The target is an ABC transporter from Betaproteobacteria.

Target sequence: MAAIVDVRQVSKHYRRGEERIAALDGVSFRVAQPSVVAIAGPSGSGKSTLLGMLARFEQPDSGSIHLDGAALDALPEHELDAFRNRKLGFVFQNFNLVGTLTAQENVELALATRALPKHERRKAAAEALSLVGMEHRLGHTPAQLSGGQQQRVAIARALVNRPKLVIADEPTGNLDSKTAQQMLELVERLHRDLGTTFIIATHDQRVMDMAGQVLRLEDGKVAA

Starting binder sequence: DEERREARKLIRKLFKAIQKKQWKAKKGDKEEKEELYEEIQELSKKLREFLKLFDDERDDDPDDDDDDDDEREKDDDDDDDKKKK

In silico complex, binder last:
């Protein structure tokens, strides 16, 4: 069957001052089955760039990416937008919740990309929040939530469309050790119960220890 | 209808723009990050306002039905309502 993720010889360059920097240099890897995947490496190794290529926020300079059997570079832009909104969820280190919206409303934003009646969006958002243990906080704003609770809301937002893949960029980076552990246990349970693949860019050894697959990046290349 | 379909396309584009700016903010220097976070908050507010206006145009919106009155009327006390106070 088609791999969940198939990255083939992807390269990406940027300019930094007068230099051209190879942020990714011939990166290949494959996620054949639903799993938790860690992308490990030091700061500047290309982790965030790789996630941006997977999410197609920017295009690679060369190479190709297949997600769930679809060649991303073969899709017209409007089909790519629809594909991304349906197939991908994204979790950010800084939570990036809208401070004036409740937890439920923050999750509903991800459903705004679909043609659903308002009551169904509210119900689905509440159900997603229940999956992450936030069922008693639907009406809370981010200012009323701890960092760990905000990240649970962000995870619910990423999951509410039932994506095949959730991409997370340093999701434990702003959490204390105990809270980070609880969030990783949540991620593992969500993967097990929903079959969702998580690709997590991280420095956190606990993520690497729980992952079924670890991709190590160094200077834009896959390391041994 | 066609107006709702076009509104959803705009909503999708706004949500993509928010996500892309969130991703870019990781890579910028301090000043770039602050600018991007401000843009993210502004776009997110616009997205929410768009969603509310879109939803408020629906006649069958259950959110407009803060249904305590209906349940209270069915639930509470047919006797009191019938007494003519």
């Amino acid at each position: 069957m088609a791999a969940i993720v198939d990255v083939r010889q992807v390269s990406k360059h940027y300019r930094r001052g007068e230099e051209r920097i190879a942020a990714l240099d011939g990166v290949s890897f494959r996620v054949a089955q639903p799993s938790v995947v860690a992308i490990a490496g030091p700061s500047g190794s290309g982790k965030s760039t790789l996630l941006g290529m997977l999410a197609r926020f920017e295009q690679p300079d060369s190479g190709s990416i297949h997600l769930d059997g679809a060649a991303l570079d073969a899709l017209p832009e409007h089909e790519l937008d629809a594909f991304r909104n349906r197939k991908l969820g994204f979790v950010f280190q800084n939570f990036n919740l809208v401070g004036t919206l409740t937890a439920q409303e923050n999750v509903e934003l991800a459903l705004a990309t679909r043609a659903l009646p308002k009551h169904e969006r509210r119900k689905a958002a509440a159900e997603a929040l229940s999956l992450v243990g936030m069922e008693h906080r639907l009406g809370h704003t981010p200012a009323q939530l701890s960092g760990g609770q905000q990240q649970r809301v962000a995870i619910a937002r990423a999951l509410v469309n039932r994506p095949k893949l959730v991409i997370a960029d340093e999701p434990t980076g702003n959490l204390d050790s105990k809270t980070a552990q609880q969030m990783l246990e949540l991620v593992e349970r969500l993967h097990r119960d929903l079959g969702t693949t998580f690709i997590i860019a991280t420095h956190d050894q606990r993520v690497m220890d729980m992952a079924g697959q670890v991709l190590r990046l160094e200077d834009g290349k896959v390391a041994a | 209808d066609e107006e709702r379909r076009e509104a959803r396309k705009l909503i999708r584009k706004l949500f993509k723009a928010i996500q892309k700016k969130q991703w870019k903010a990781k890579k910028g220097d301090k000043e770039e990050k602050e600018e991007l976070y401000e843009e993210i908050q502004e776009l997110s507010k616009k997205l929410r306002e768009f969603l509310k206006l879109f939803d408020d145009e629906r006649d069958d919106d259950p959110d407009d039905d803060d249904d305590d009155d209906d349940e209270r009327e069915k639930d509470d006390d047919d006797d009191d309502d019938k007494k003519k106070k």

All structures and outcomes described here are computed, so designs are compared by their predicted interfaces and not by measured affinity.

The first step, Q22D in binder helix 1, ranks far lower than the starting design, which remains the baseline. The glutamine rests against target F92 and N96 and hydrogen-bonds to the N96 backbone, whereas the variant cannot be placed reliably. A shorter, charged side chain that cannot donate a hydrogen bond probably suits this partly aromatic site poorly.

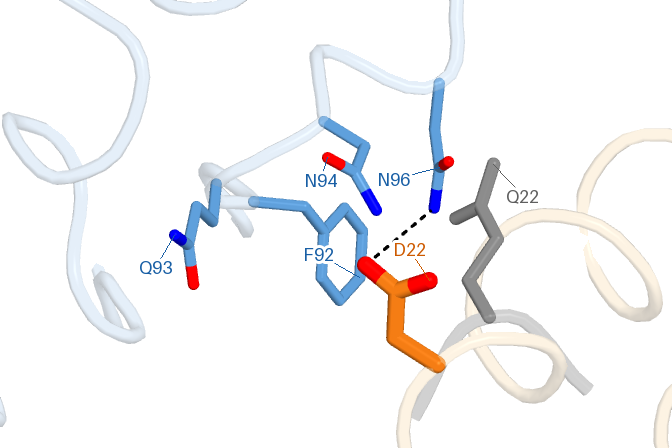
Q22D, with the old side chain in gray, the new one in orange, and target F92, Q93, N94 and N96 in blue. The close-ups each come from a single predicted structure, whose polar contacts are dashed; some don't hold up in repeat predictions, and the text doesn't count them.

With W23N, at the next position, predicted affinity decreases sharply and the substitution is discarded. The tryptophan covers target G52, F57 and E58 and hydrogen-bonds to S48. No dependable binding mode emerges for the variant, plausibly because a small amide cannot replace the broad indole surface.

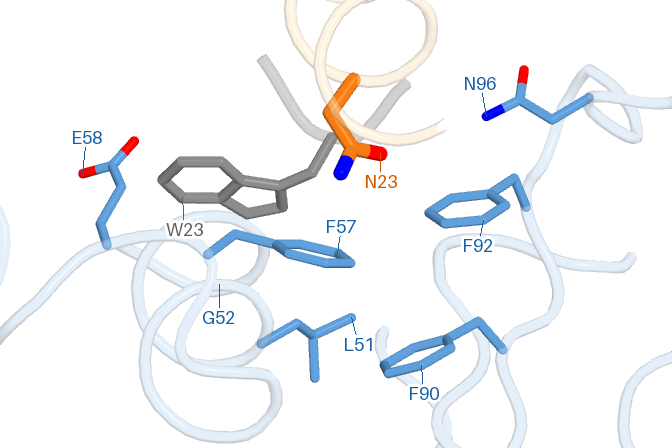
W23N among target L51, G52, F57, E58 and F92.

Q41L, in binder helix 2, leaves the rank essentially unchanged and is not kept. The glutamine only grazes target L97, V98 and G99, and leucine makes no lasting contact, so its hydrophobic surface appears to go unused.

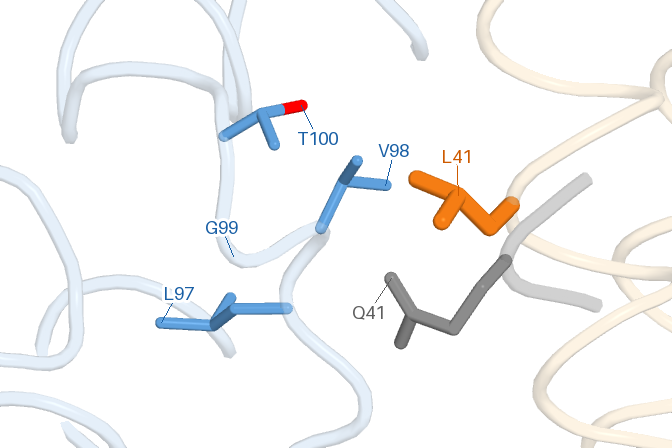
Q41L near target L97, V98, G99 and T100.

At the same position, Q41R also scores level with the baseline and is set aside. The binder moves, but arginine finds no stable partner, suggesting that this side chain contributes little here.

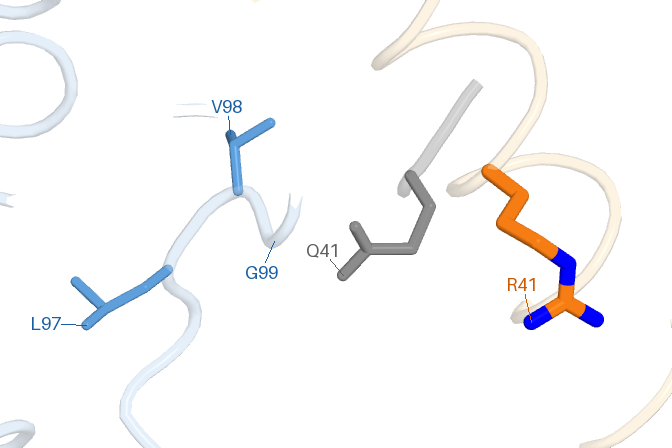
Q41R near target L97, V98 and G99.

Predicted affinity holds steady with R48Q, further along helix 2, and the baseline stands. Glutamine retains the arginine's contact with target L101 but gives up its salt bridge to E105, which therefore seems dispensable.

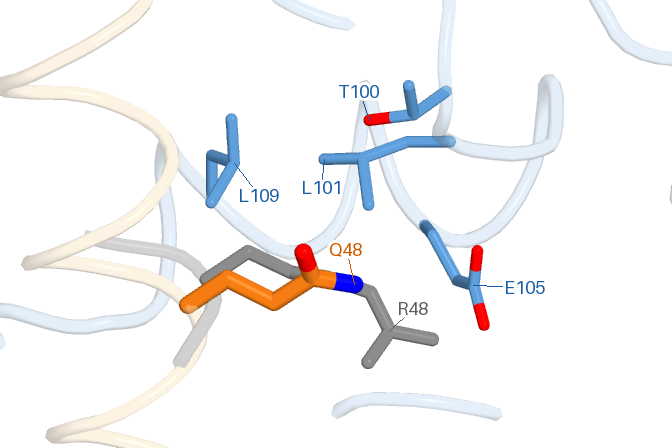
R48Q beside target T100, L101, E105 and L109.

K27P, in the loop following binder helix 1, is inferior by the score and is rejected. Although the lysine merely brushes target Y14, S48 and T49, the variant's placement becomes uncertain. Lost contacts hardly explain this; proline may instead distort the backbone beside binder K26, which pairs with target D169.

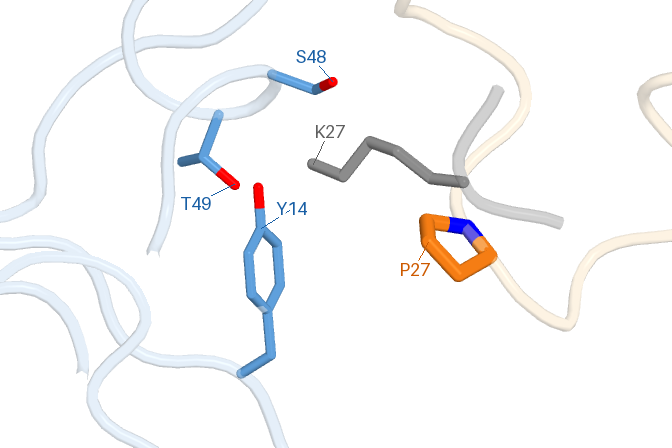
K27P near target Y14, S48 and T49.

K16R, in helix 1, ranks higher and becomes the baseline. Lysine forms a salt bridge with target E77, whereas arginine hydrogen-bonds to the backbone of target R56; both lie against the like-charged R84. As the binder resettles, its R12 pairs with target D81, its F15 meets R157 and its Q19 meets F92, while its F15 and L51 leave target A110 and A112, respectively. The gain may reflect both the guanidinium group's longer reach and this wider rearrangement.

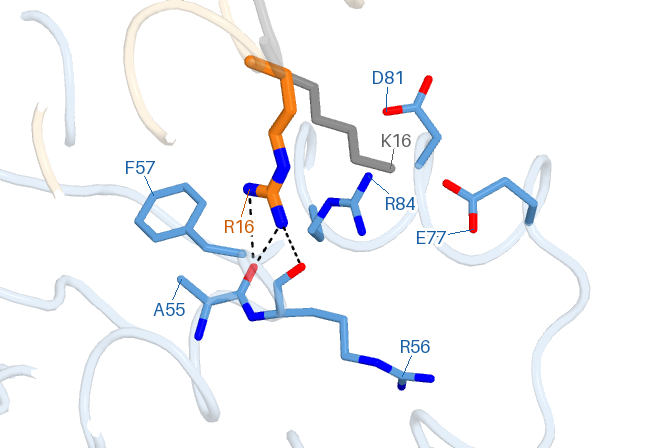
K16R with target R56, F57, E77, D81 and R84.

Repeated on this baseline, Q22D is again far inferior by the score and is dropped. Here glutamine lies against target F92 and N96 without the earlier hydrogen bond, yet aspartate still yields no trustworthy complex. Loss of that bond alone is thus unlikely to explain the penalty.

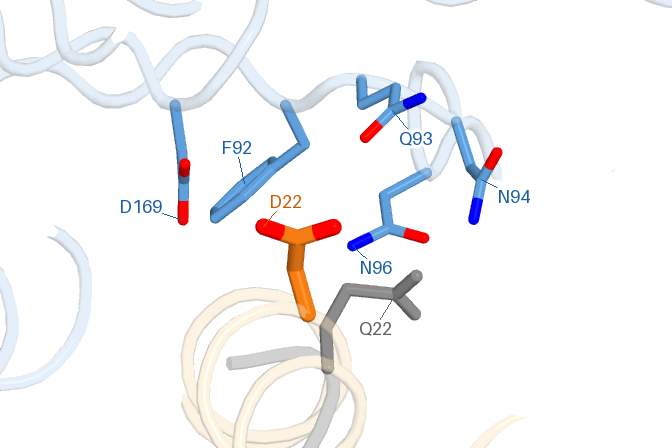
Q22D with target F92, Q93, N94, N96 and D169.

With R48F in helix 2, predicted affinity increases, and the substitution is carried forward with K16R. The arginine by now touches only target T100 and L101, while phenylalanine spreads across L101, E105, E108 and L109. Since glutamine made no difference earlier, the benefit probably comes from laying a ring on the leucines and glutamate methylenes, more than from removing charge. In the accompanying movement, binder F15 exchanges target L109 for N85, A110 and T113, and binder R12 releases target D81.

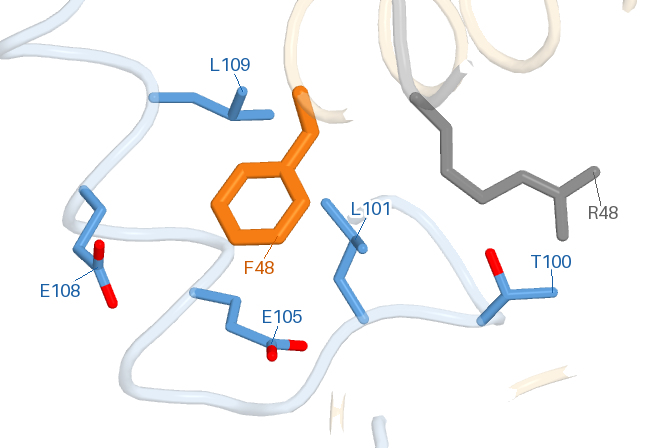
R48F beside target T100, L101, E105, E108 and L109.

D66S, in the binder's acidic tail, makes no appreciable difference to the score and is not adopted. Neither residue engages the target consistently.

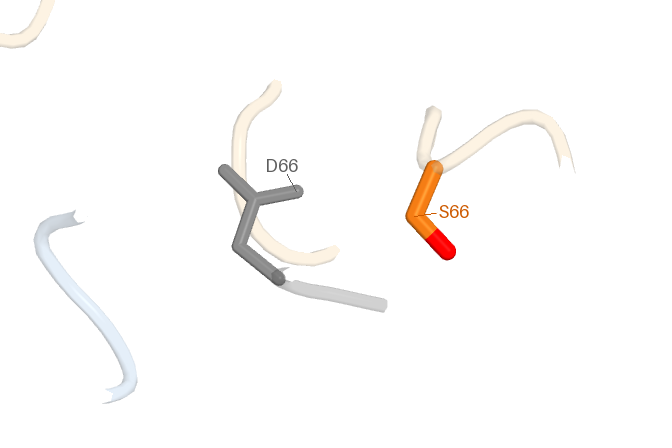
D66S, with the old binder laid onto the new pose and no target residue close enough to draw.

The helix 2 substitution L47I is superior by the score and joins the baseline. Leucine touches target L109 and A112, and isoleucine only L109. The binder adjusts so that its F15 regains target L109 and its Q22 forms hydrogen bonds with target N96. Meanwhile binder K26 and Y37 lose packing against target D169 and N94, respectively, and binder Q41 loses a hydrogen bond to the L97 backbone. Branching nearer the main chain may let the helices sit more favorably.

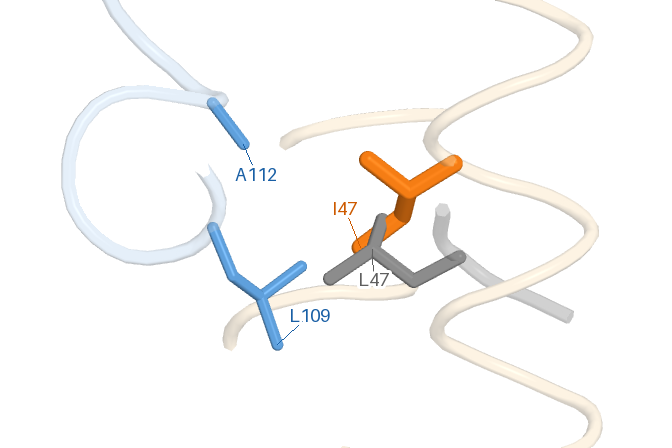
L47I facing target L109 and A112.

In this background, Q22D once more ranks far lower, and glutamine stays. This time aspartate retains contact with target F92 and N96 and hydrogen-bonds to N96, but the bonds involving either backbone disappear. The displaced binder also loses the contacts of its F15 and Q19 with target N85, and its R16 approaches the positive target R84. The cost of partly burying a carboxylate could account for the result in each background.

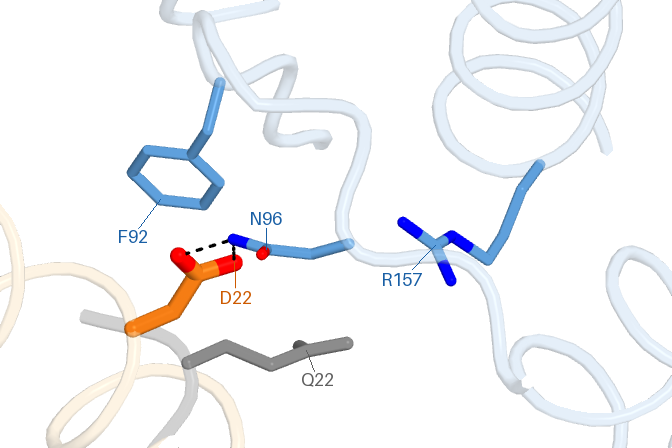
Q22D with target F92, N96 and R157.

D63G, in the tail, ranks alongside the baseline, which is retained. Neither aspartate nor the more flexible glycine holds a contact with the target.

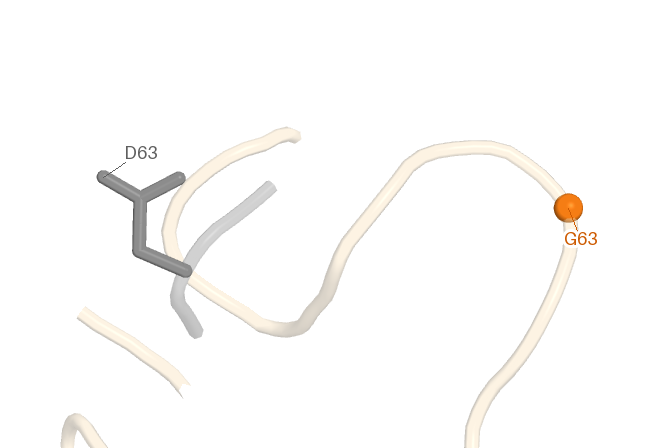
D63G, with the earlier binder superposed on the new pose and no target residue in drawing range.

Further down the tail, D77Y has little effect on predicted affinity and is left out. The binder's placement changes, but tyrosine, like aspartate, finds no persistent partner.

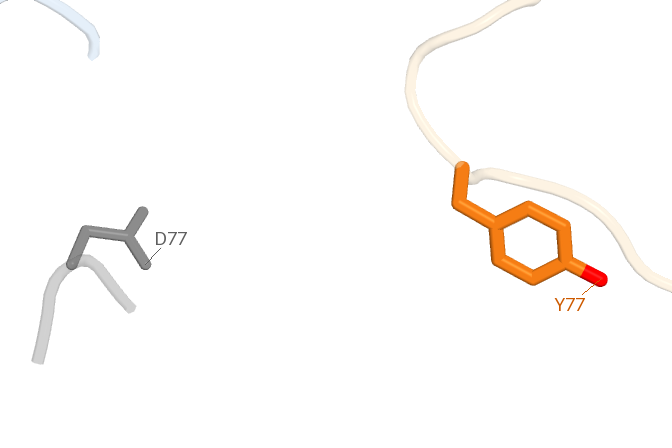
D77Y, with the old binder overlaid on the new pose and no target residue near enough to show.

L51Y, in binder helix 2, causes a large decrease in predicted affinity and is rejected. Tyrosine keeps the leucine's contacts with target A112 and R121 and even adds hydrogen bonds to the backbone at E108 and A112. However, the binder shifts, its F54 leaves target A115, and its D55 loses a hydrogen bond to the target K118 backbone. The bulkier ring may disturb its neighbors more than the new bonds repay.

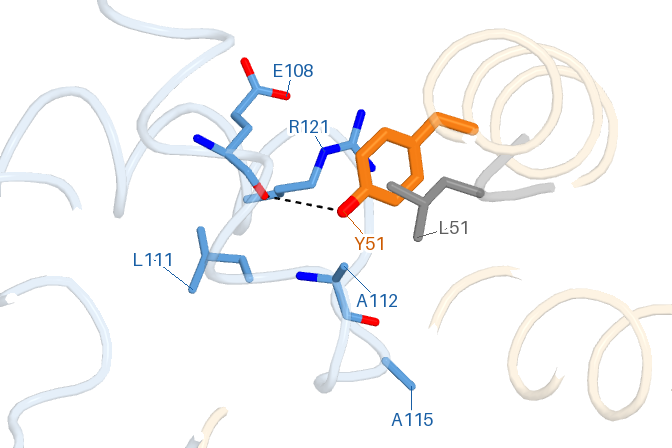
L51Y among target E108, L111, A112, A115 and R121.

Y37T, early in helix 2, is far inferior by the score, so tyrosine is kept. It hydrogen-bonds to target N96, whereas threonine keeps no contact, presumably because its hydroxyl cannot reach as far. In the altered complex, binder Q19 also loses its bond to target N85, and binder R16 nears target R84.

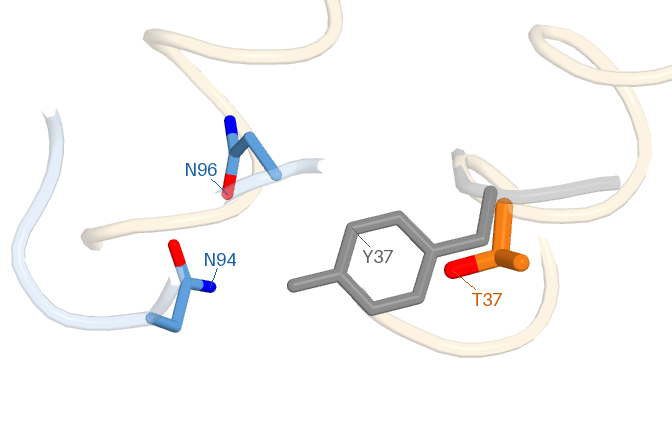
Y37T near target N94 and N96.

I47M, also in helix 2, ranks far lower and is not retained. Methionine touches target A112 as well as L109, and binder Q41 gains hydrogen bonds to the target backbone at L97 and G99. Yet binder F15 leaves target L109, and binder Q19 and Q22 lose hydrogen bonds to target N85 and N96, respectively. Leucine and methionine both reach A112 and both rank below isoleucine, suggesting that extra reach here unseats helix 1.

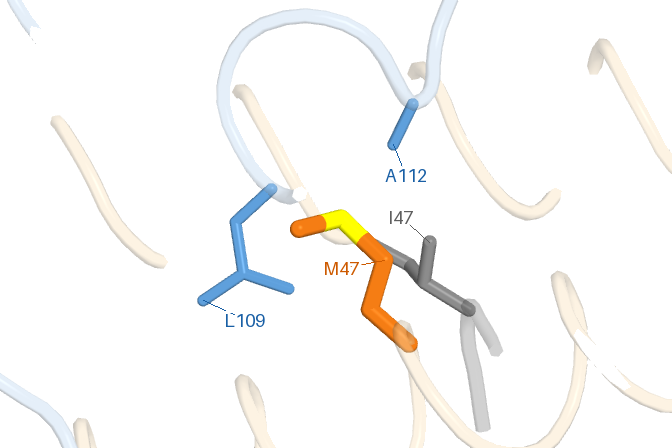
I47M facing target L109 and A112.

With D59R, in the loop after helix 2, predicted affinity decreases and the baseline is unchanged. Aspartate lies against target K118 and H119, while arginine makes no stable contact, perhaps because K118 repels it. Binder K26 regains packing against target D169 as the complex shifts, evidently without compensating.

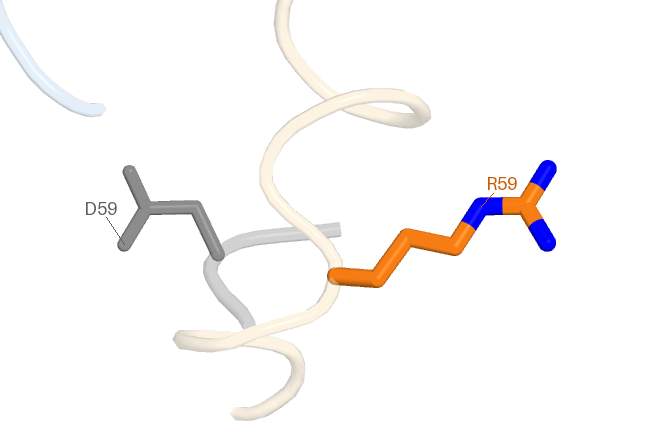
D59R, with the previous binder aligned to the new pose and no target residue close enough to appear.

The best design overall is K16R+L47I+R48F, which ranks far higher than the start and has a confidently predicted interface.

Its sequence is: DEERREARKLIRKLFRAIQKKQWKAKKGDKEEKEELYEEIQELSKKIFEFLKLFDDERDDDPDDDDDDDDEREKDDDDDDDKKKK

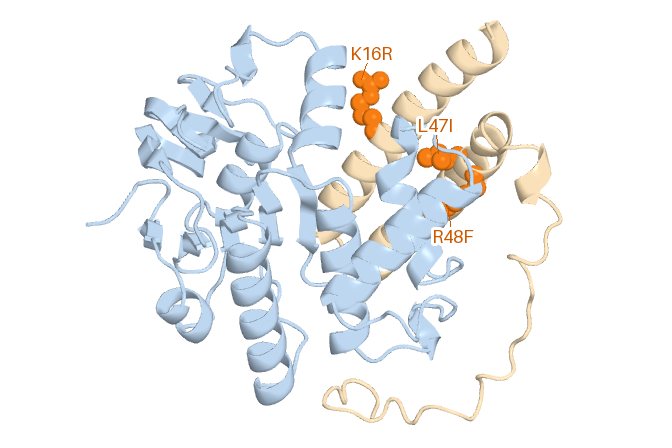
The whole final complex, with the target in pale blue, the binder in pale orange and the side chains of K16R+L47I+R48F as orange spheres.

The predictions favor a binder whose first helix combines aromatic bulk with neutral polar groups. Binder F15 lies on target N85, L109, A110 and T113, and binder W23 supplies a large ring against target L51, G52, F57 and F92. Between them, the binder's Q19 and Q22 hydrogen-bond to target N85 and N96, respectively. Long positive side chains meet the acidic sites: binder R16, preferred over lysine, pairs with target E77 and D81, and binder K26 with target D169. Of these positions, 15, 19 and 26 are supported only by modelled contacts.

On the binder's second helix, the predictions favor a far-reaching tyrosine at 37, a β-branched isoleucine at 47, phenylalanine at 48 and a modestly sized leucine at 51, followed in the loop by aspartate at 59 near target K118. They disfavor aspartate at 22, small replacements at 23 and 37, proline at 27, methionine at 47, tyrosine at 51 and arginine at 59. The substitutions tried at 41, 63, 66 and 77 offer no advantage, and added local contacts appear to be a poor trade when they displace the rest of the interface.